# A nanobody against the exodeoxyribonuclease 7 small subunit

The target, the exodeoxyribonuclease 7 small subunit from Microbacteriaceae: MASTPSTSRVSPGDAPTAGASTAGVSELSYEQARDELIRVVNDLEQGSSTLEQSLALWERGEALARRCEEWLIGAKARLDAARSASLSAANPGA

The starting nanobody: QVQLQESGGGLVQAGGSLRLSCAASGSSIRLAVLGWYRQAPGKQREFVAISLLRHTDYAGSVKGRFTISRDNAKNTVYLQMNSLEPEDTAVYYCNVRGFLGNYWGQGTQVTVSA

Predicted complex (target, then binder):
Amino acid sequence: MASTPSTSRVSPGDAPTAGASTAGVSELSYEQARDELIRVVNDLEQGSSTLEQSLALWERGEALARRCEEWLIGAKARLDAARSASLSAANPGA
Amino acid sequence: QVQLQESGGGLVQAGGSLRLSCAASGSSIRLAVLGWYRQAPGKQREFVAISLLRHTDYAGSVKGRFTISRDNAKNTVYLQMNSLEPEDTAVYYCNVRGFLGNYWGQGTQVTVSA
Repeated sequence: MASTPSTSRVSPGDAPTAGASTAGVSELSYEQARDELIRVVNDLEQGSSTLEQSLALWERGEALARRCEEWLIGAKARLDAARSASLSAANPGA
Repeated sequence: QVQLQESGGGLVQAGGSLRLSCAASGSSIRLAVLGWYRQAPGKQREFVAISLLRHTDYAGSVKGRFTISRDNAKNTVYLQMNSLEPEDTAVYYCNVRGFLGNYWGQGTQVTVSA
């Protein structure tokens, strides 16, 4: 008695969702986002993924890159403020 | 500053071929989502072709006739258009979407005469 393969095994849970691909990114530190971005890039370049898997990786990479950018913009602002404070201390009355 | 410069459009007779080029500067296309879109007079801009790494996909109306490709060393994306039909007449736009930006070319006119 041969078992019949199910042609309806595809379910809604087999397709990636946009929320799942970017889960938790907004909570990452700069170093965590950077390190994961490197892994995502490596996975994309290895080339064994389906189109849907590649798109999910790309979406996560975009979110990670934006997270890294948010951190760098904030750090630059803090560095600029420190330089301004040092110059004000060196040039009183300016 | 990312800039896209499209070229290769023009007038061609039906059945002919054209190759469009889109040279990007200011950002690498290697990991970008690359696309070609077109807009015919009186119509909305529509999808033609997309590429992510080795994957490509096409609008049904152009599948088998058009091919998107890339040369990462030249930072350039291409659209080879074969067996052109008058219905392919449109302004063709290059799209490059990187991790941190989404960029469009200014378009190149393709006109296919009967």

The site covered two helical stretches of the target, Leu37 to Gln46 and Leu51 to Glu69, and the loop between them. Target Trp58 lay among residues from all three CDRs, with the acidic Glu45, Glu62 and Glu69 around it. Numbering is sequential along each chain, without an antibody scheme.

Every structure and binding outcome here was predicted by computation, and none was measured. Each design was compared with the parent sequence, meaning the best one up to that point.

## CDR2 and CDR3 on the target helices

The first design combined p.Leu52Asp and p.Leu100Asp, for a large predicted loss. Binder Leu52 had rested on target Ser54, Leu55 and Trp58, and binder Leu100 on target Ala65 and Glu69. No reliable pose emerged, but carboxylates plausibly suited neither a greasy patch nor an acidic neighbor.

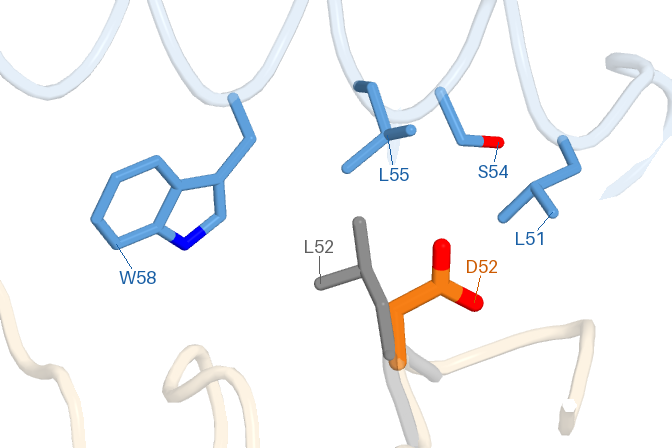
The p.Leu52Asp substitution overlaid on the parent pose by target Ser54, Leu55 and Trp58, with the old side chain gray, the new one orange and target residues blue. These views use one predicted model apiece and draw its polar contacts as dashes; only those that persist from model to model count as bonds in the text.

With p.Leu53Phe and p.Arg97Gly, predicted binding was much weaker. Binder Leu53 had touched target Leu44, while binder Arg97 lay against target Trp58 and formed a salt bridge with Glu62. The new pose was uncertain, though glycine could supply neither of arginine's interactions.

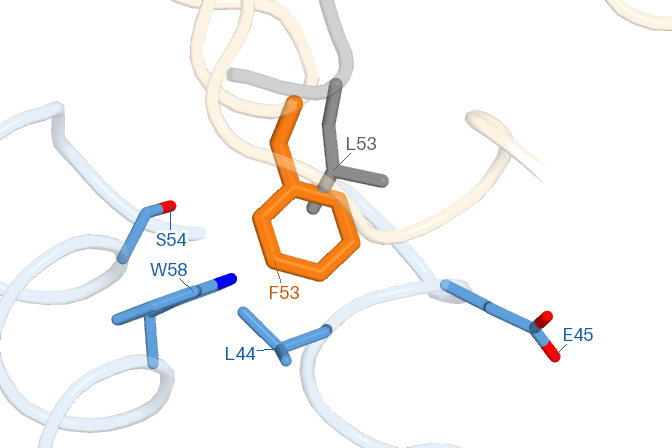
The p.Leu53Phe substitution overlaid on the parent pose near target Leu44 and Glu45.

The pairing of p.Arg97His and p.Phe99Thr scored far below the parent sequence and could not be placed confidently. Binder Phe99 had spanned target Leu37, Trp58, Gly61, Glu62 and Ala65. Threonine was probably too small to cover that surface, and histidine, shorter and mostly neutral, was an unlikely substitute in the salt bridge.

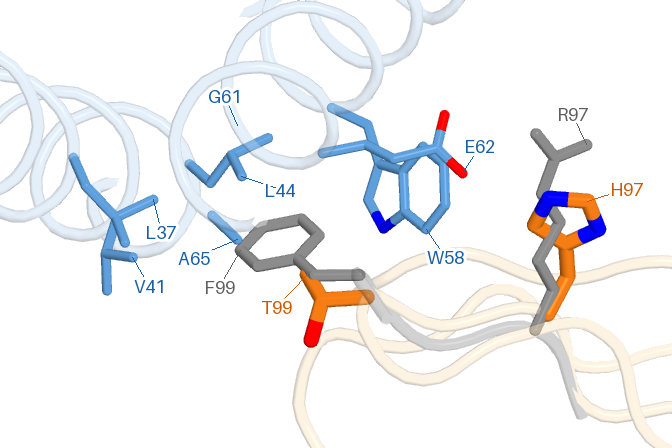
The p.Phe99Thr and p.Arg97His substitutions overlaid on the parent pose by target Trp58, Glu62 and Ala65.

Predicted affinity fell with p.His55Phe and p.Leu100Gln. Binder His55 had hydrogen-bonded to target Ser54 and the Ser49 backbone while leaning on Thr50 and Leu51. No dependable pose was found, but phenylalanine lacked those bonding groups, and glutamine offered target Ala65 a more polar partner.

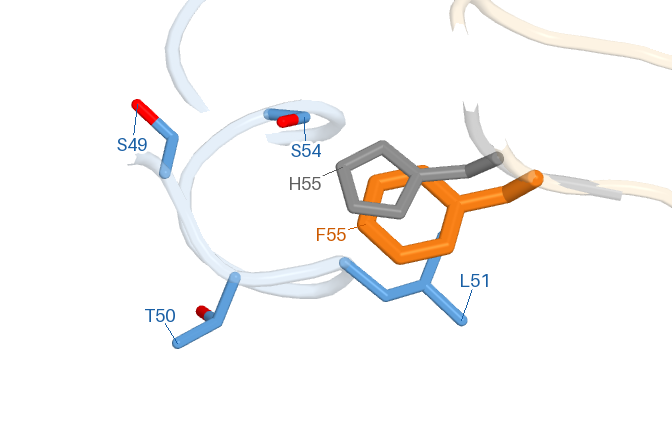
The p.His55Phe substitution beside target Ser49, Thr50, Leu51 and Ser54.

## CDR1, the target loop and the surroundings of Trp58

Next came p.Leu31Asp with p.Arg97Lys, a predicted loss. Binder Leu31 had packed against target Val41. Aspartate kept the backbone hydrogen bond to target Trp58 but left Val41 and sat close to the like-charged Glu45. Binder Lys97 preserved arginine's contacts, so repulsion seemed the likelier cause, despite new packing of binder Arg30 on target Glu45 and binder Phe99 on target Val41.

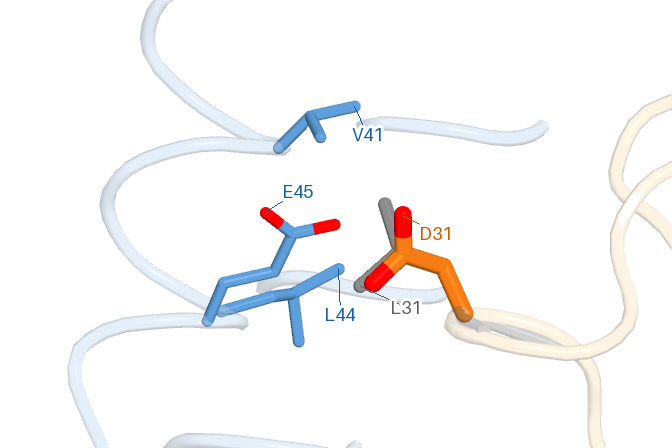
The p.Leu31Asp substitution near target Val41 and Glu45, with the old binder overlaid on the new pose.

A design carrying p.Arg54Tyr and p.Leu100Tyr scored below the parent sequence. Binder Arg54 had lain along target Gly47 and Ser48, hydrogen-bonding to the backbone of Gly47 and Ser49. A rigid ring may have followed that loop less well, although the unresolved pose left either tyrosine suspect.

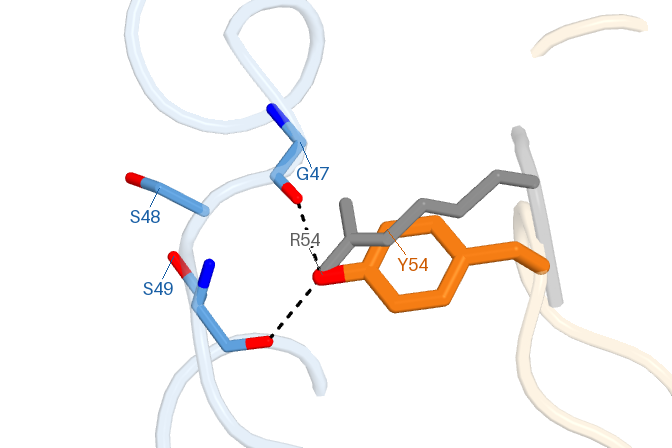
The p.Arg54Tyr substitution at target Gly47, Ser48 and Ser49.

Combining p.Arg97Met with p.Leu100Tyr made predicted affinity fall sharply, with no trustworthy pose. Methionine kept a long chain but had no charge for target Glu62, while tyrosine added bulk and a hydroxyl where leucine had met target Ala65.

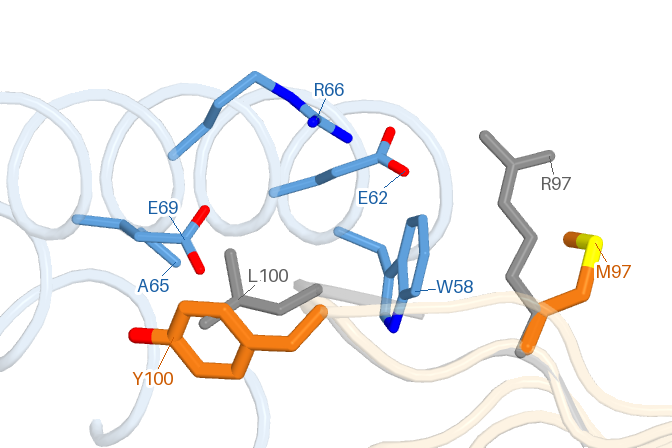
The p.Arg97Met and p.Leu100Tyr substitutions overlaid on the parent pose by target Trp58, Glu62, Ala65 and Glu69.

The substitutions p.Val33Leu and p.His55Leu brought a large predicted loss. Binder Val33 had sat against target Trp58, where leucine needed more room, and binder Leu55 could not reproduce histidine's hydrogen bonds. The pose was too doubtful to show which mattered.

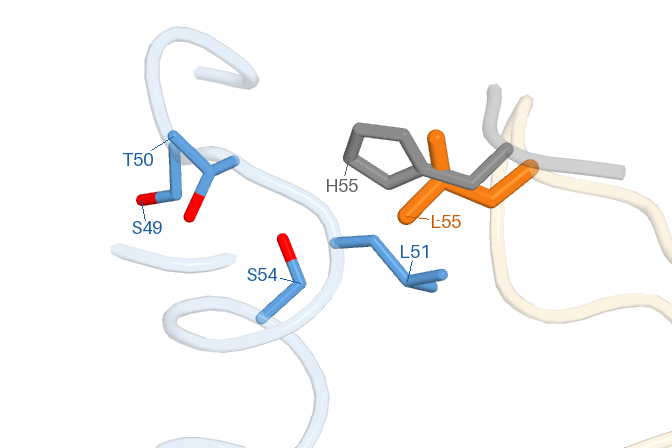
The p.His55Leu substitution next to target Ser49, Thr50, Leu51 and Ser54.

For p.Arg30Ala with p.Phe99Tyr, predicted binding was far weaker and the placement unreliable. Alanine removed the charge that had paired binder Arg30 with target Glu45. Tyrosine added only a hydroxyl at binder position 99, but burying one without a partner can be costly.

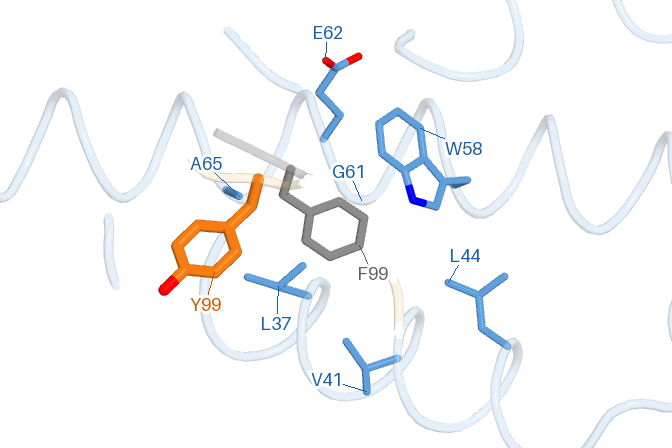
The p.Phe99Tyr substitution overlaid on the parent pose among target Leu37, Trp58, Gly61 and Ala65.

Together, p.Leu31Tyr and p.His55Met scored far below the parent sequence. Tyrosine may have been too large for leucine's spot on target Val41, and methionine gave up the polar bonds to target Ser49 and Ser54. No credible pose was available to check either idea.

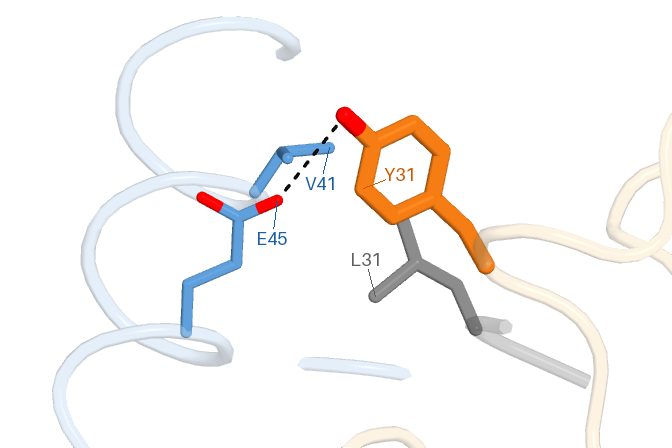
The p.Leu31Tyr substitution by target Val41 and Glu45.

Predicted affinity fell when p.Leu53Ile accompanied p.Arg54Leu. Binder Ile53 still met target Leu44, but binder Leu54 retained only packing on target Gly47, and the pose moved. Losing arginine's hydrogen bonds to the loop backbone may have let it slide.

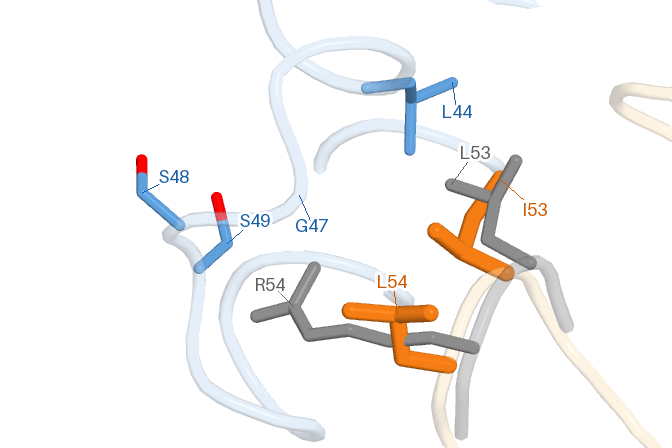
The p.Arg54Leu and p.Leu53Ile substitutions near target Leu44, Gly47, Ser48 and Ser49.

The design with p.Leu53Gln and p.Arg97Lys gave a predicted gain and became the parent sequence. Binder Gln53 only grazed target Leu44 and Glu45, where leucine had packed on Leu44. Binder Lys97 stayed on target Trp58 without the Glu62 salt bridge, and binder Arg54 lost its bond to target Ser49. These thinner contacts did not explain the gain.

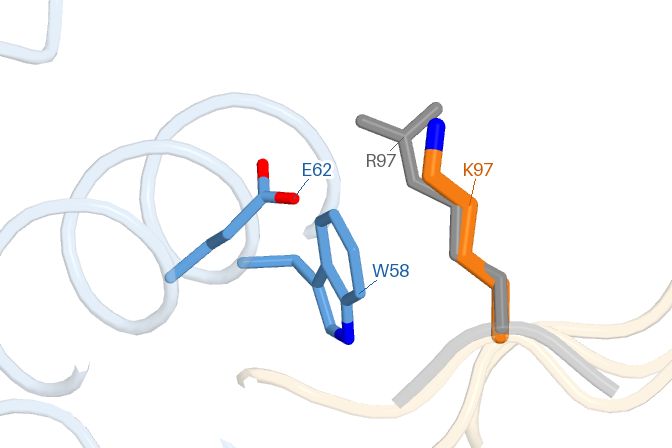
The p.Arg97Lys substitution beside target Trp58 and Glu62.

From that parent, p.Arg54Gly with the reversion p.Lys97Arg weakened predicted binding. Binder Arg97 recovered the salt bridge to target Glu62, but binder Gly54 lost hold of target Gly47. The pose shifted, and binder Leu31 came off target Glu45. The salt bridge apparently could not make up for releasing the loop.

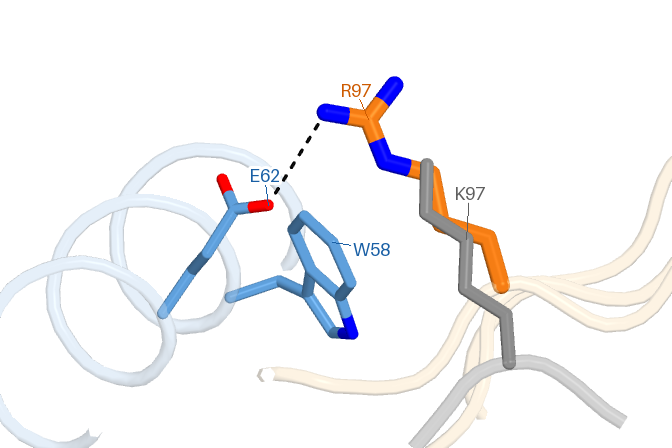
The p.Lys97Arg substitution beside target Trp58 and Glu62.

## The Leu51 to Glu69 helix and the edges of the site

A large predicted loss followed p.Leu52Tyr and p.Phe99Trp. Both enlarged binder side chains that had already been touching target Trp58. Crowding was a reasonable guess, though no firm pose supported it.

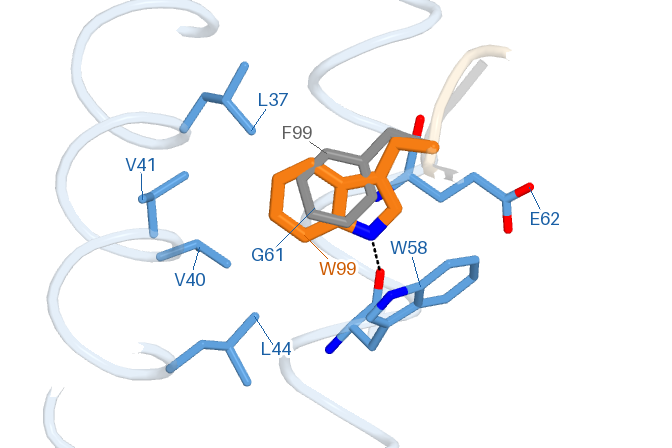
The p.Phe99Trp substitution among target Leu37, Val41, Trp58 and Gly61.

With p.Leu52Val and p.Gly98Met, predicted affinity rose, and both were carried forward. Binder Val52 kept target Ser54 and Leu55 and traded Trp58 for Leu51, while binder His55 lost its bond to target Ser54. Binder Met98 merely brushed target Trp58, as glycine had. Valine may have fitted the helix better, but methionine could also have influenced the shape of CDR3.

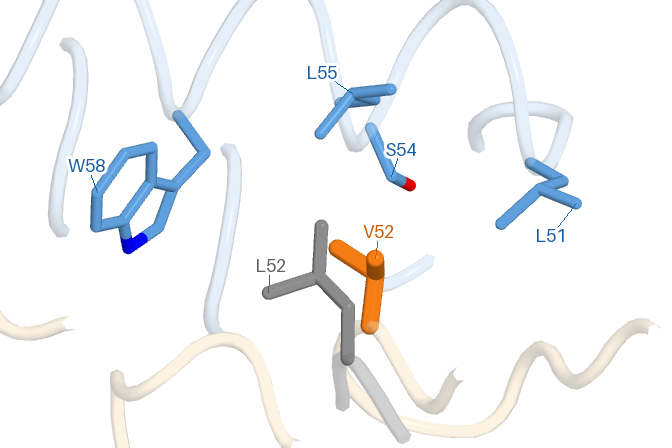
The p.Leu52Val substitution against target Leu51, Ser54, Leu55 and Trp58.

The combination of p.Arg30Ser and p.Val33Leu scored below this new parent sequence. Binder Ser30 made no lasting contact in place of the salt bridge to target Glu45. Binder Leu33 reached target Leu55 as well as Trp58, but binder Val52 left target Leu51. The missing charge or the added bulk could have been responsible.

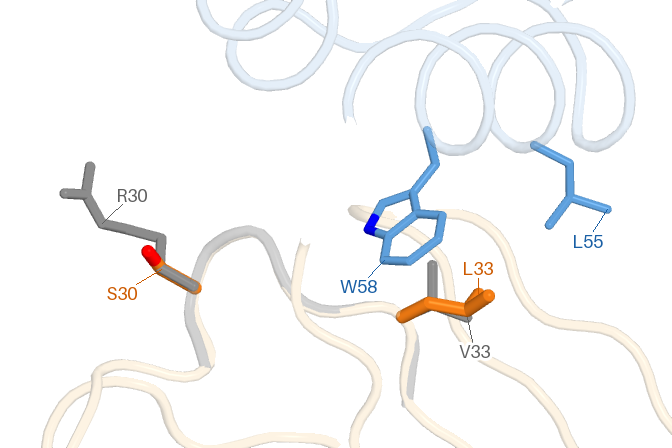
The p.Val33Leu and p.Arg30Ser substitutions with target Leu55 and Trp58, the old binder overlaid on the new pose.

Predicted binding was stronger with p.His55Asn and p.Leu100Phe, making this the parent sequence. Binder Asn55 stayed on target Thr50 and Leu51, and hydrogen-bonded to Ser54 instead of the Ser49 backbone. Binder Phe100 covered target Ala65, Arg66 and Glu69, as leucine had in the parent. Binder Phe99 left target Leu37 and gained a backbone hydrogen bond to Arg66. A compact polar group and a broader nonpolar face may both have helped.

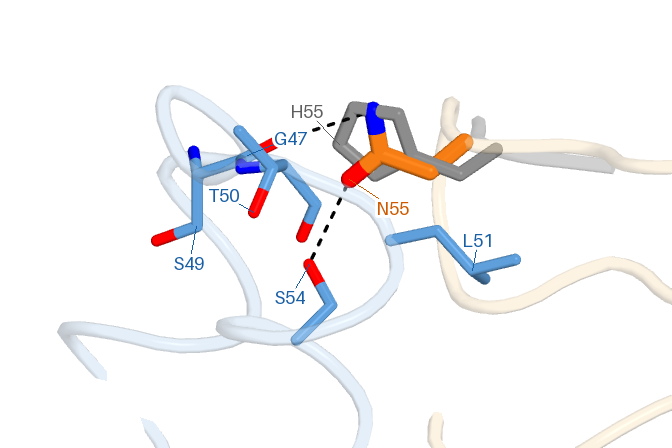
The p.His55Asn substitution near target Ser49, Thr50, Leu51 and Ser54.

Introducing p.Leu31Glu and p.Phe100Tyr sent predicted affinity steeply down. Binder Glu31 kept leucine's contacts but put a negative charge near target Glu45, whose salt bridge with binder Arg30 disappeared. Binder Tyr100 had no stable contact, and binder Phe99 returned to target Leu37, losing its Arg66 bond. Both ends of the interface seemed to suffer.

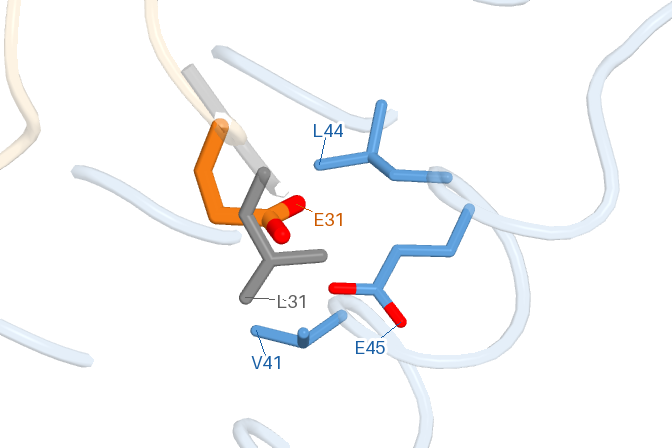
The p.Leu31Glu substitution near target Val41, Leu44 and Glu45.

The pair p.Val52Ala and p.Thr56Leu produced a predicted loss. Binder Ala52 held target Leu55 but no longer reached Leu51 or Ser54, and binder Leu31 slipped off target Glu45. Neither residue at binder position 56 consistently touched the target, so alanine's small size was the likelier explanation.

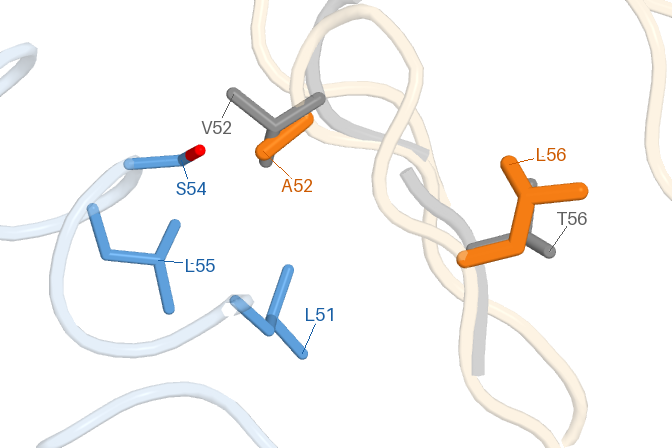
The p.Val52Ala and p.Thr56Leu substitutions with target Leu51, Ser54 and Leu55, the old binder overlaid on the new pose.

## The whole interface

The best design carried p.Leu52Val, p.Leu53Gln, p.His55Asn, p.Arg97Lys, p.Gly98Met and p.Leu100Phe. It scored far above the starting nanobody, with a moderately confident predicted interface.

Its sequence: QVQLQESGGGLVQAGGSLRLSCAASGSSIRLAVLGWYRQAPGKQREFVAISVQRNTDYAGSVKGRFTISRDNAKNTVYLQMNSLEPEDTAVYYCNVKMFFGNYWGQGTQVTVSA

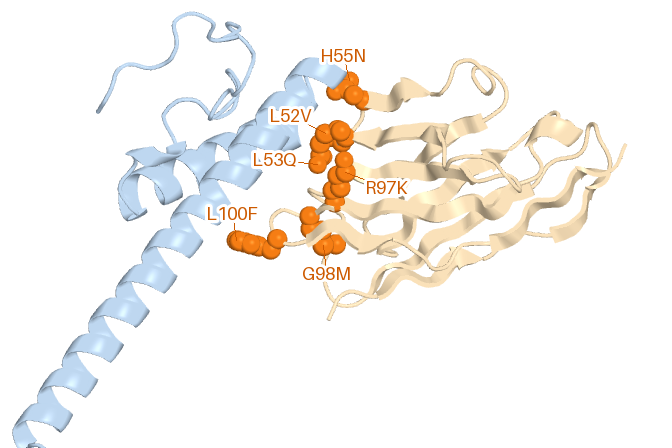
The final complex, with the target pale blue, the binder pale orange and the side chains that differ from the start as orange spheres.

Because substitutions always came in pairs, each preference remained an inference. Around target Trp58, the predictions favored closely sized nonpolar side chains on the binder: Leu31 on target Val41, Val33 on target Leu55 and Trp58, Val52 on target Leu51 and Leu55, and Phe99 across target Trp58 to Ala65. Binder Phe100 extended that cover toward target Glu69.

At the edges, they favored binder Arg30 opposite target Glu45 and a hydrogen-bonding residue such as Asn55 by target Ser54. Binder position 53 accepted glutamine, and position 97 did best with a long, positive side chain on target Trp58, even without a salt bridge. Every design replacing binder Arg54 scored lower, although it had no clear contact in the final model.

The predictions argued against acids at binder position 31, near target Glu45, against nonpolar residues at 55, and against tyrosine at 100. They also disfavored a charged, very small or aromatic residue at 52, and any tested replacement of Phe99.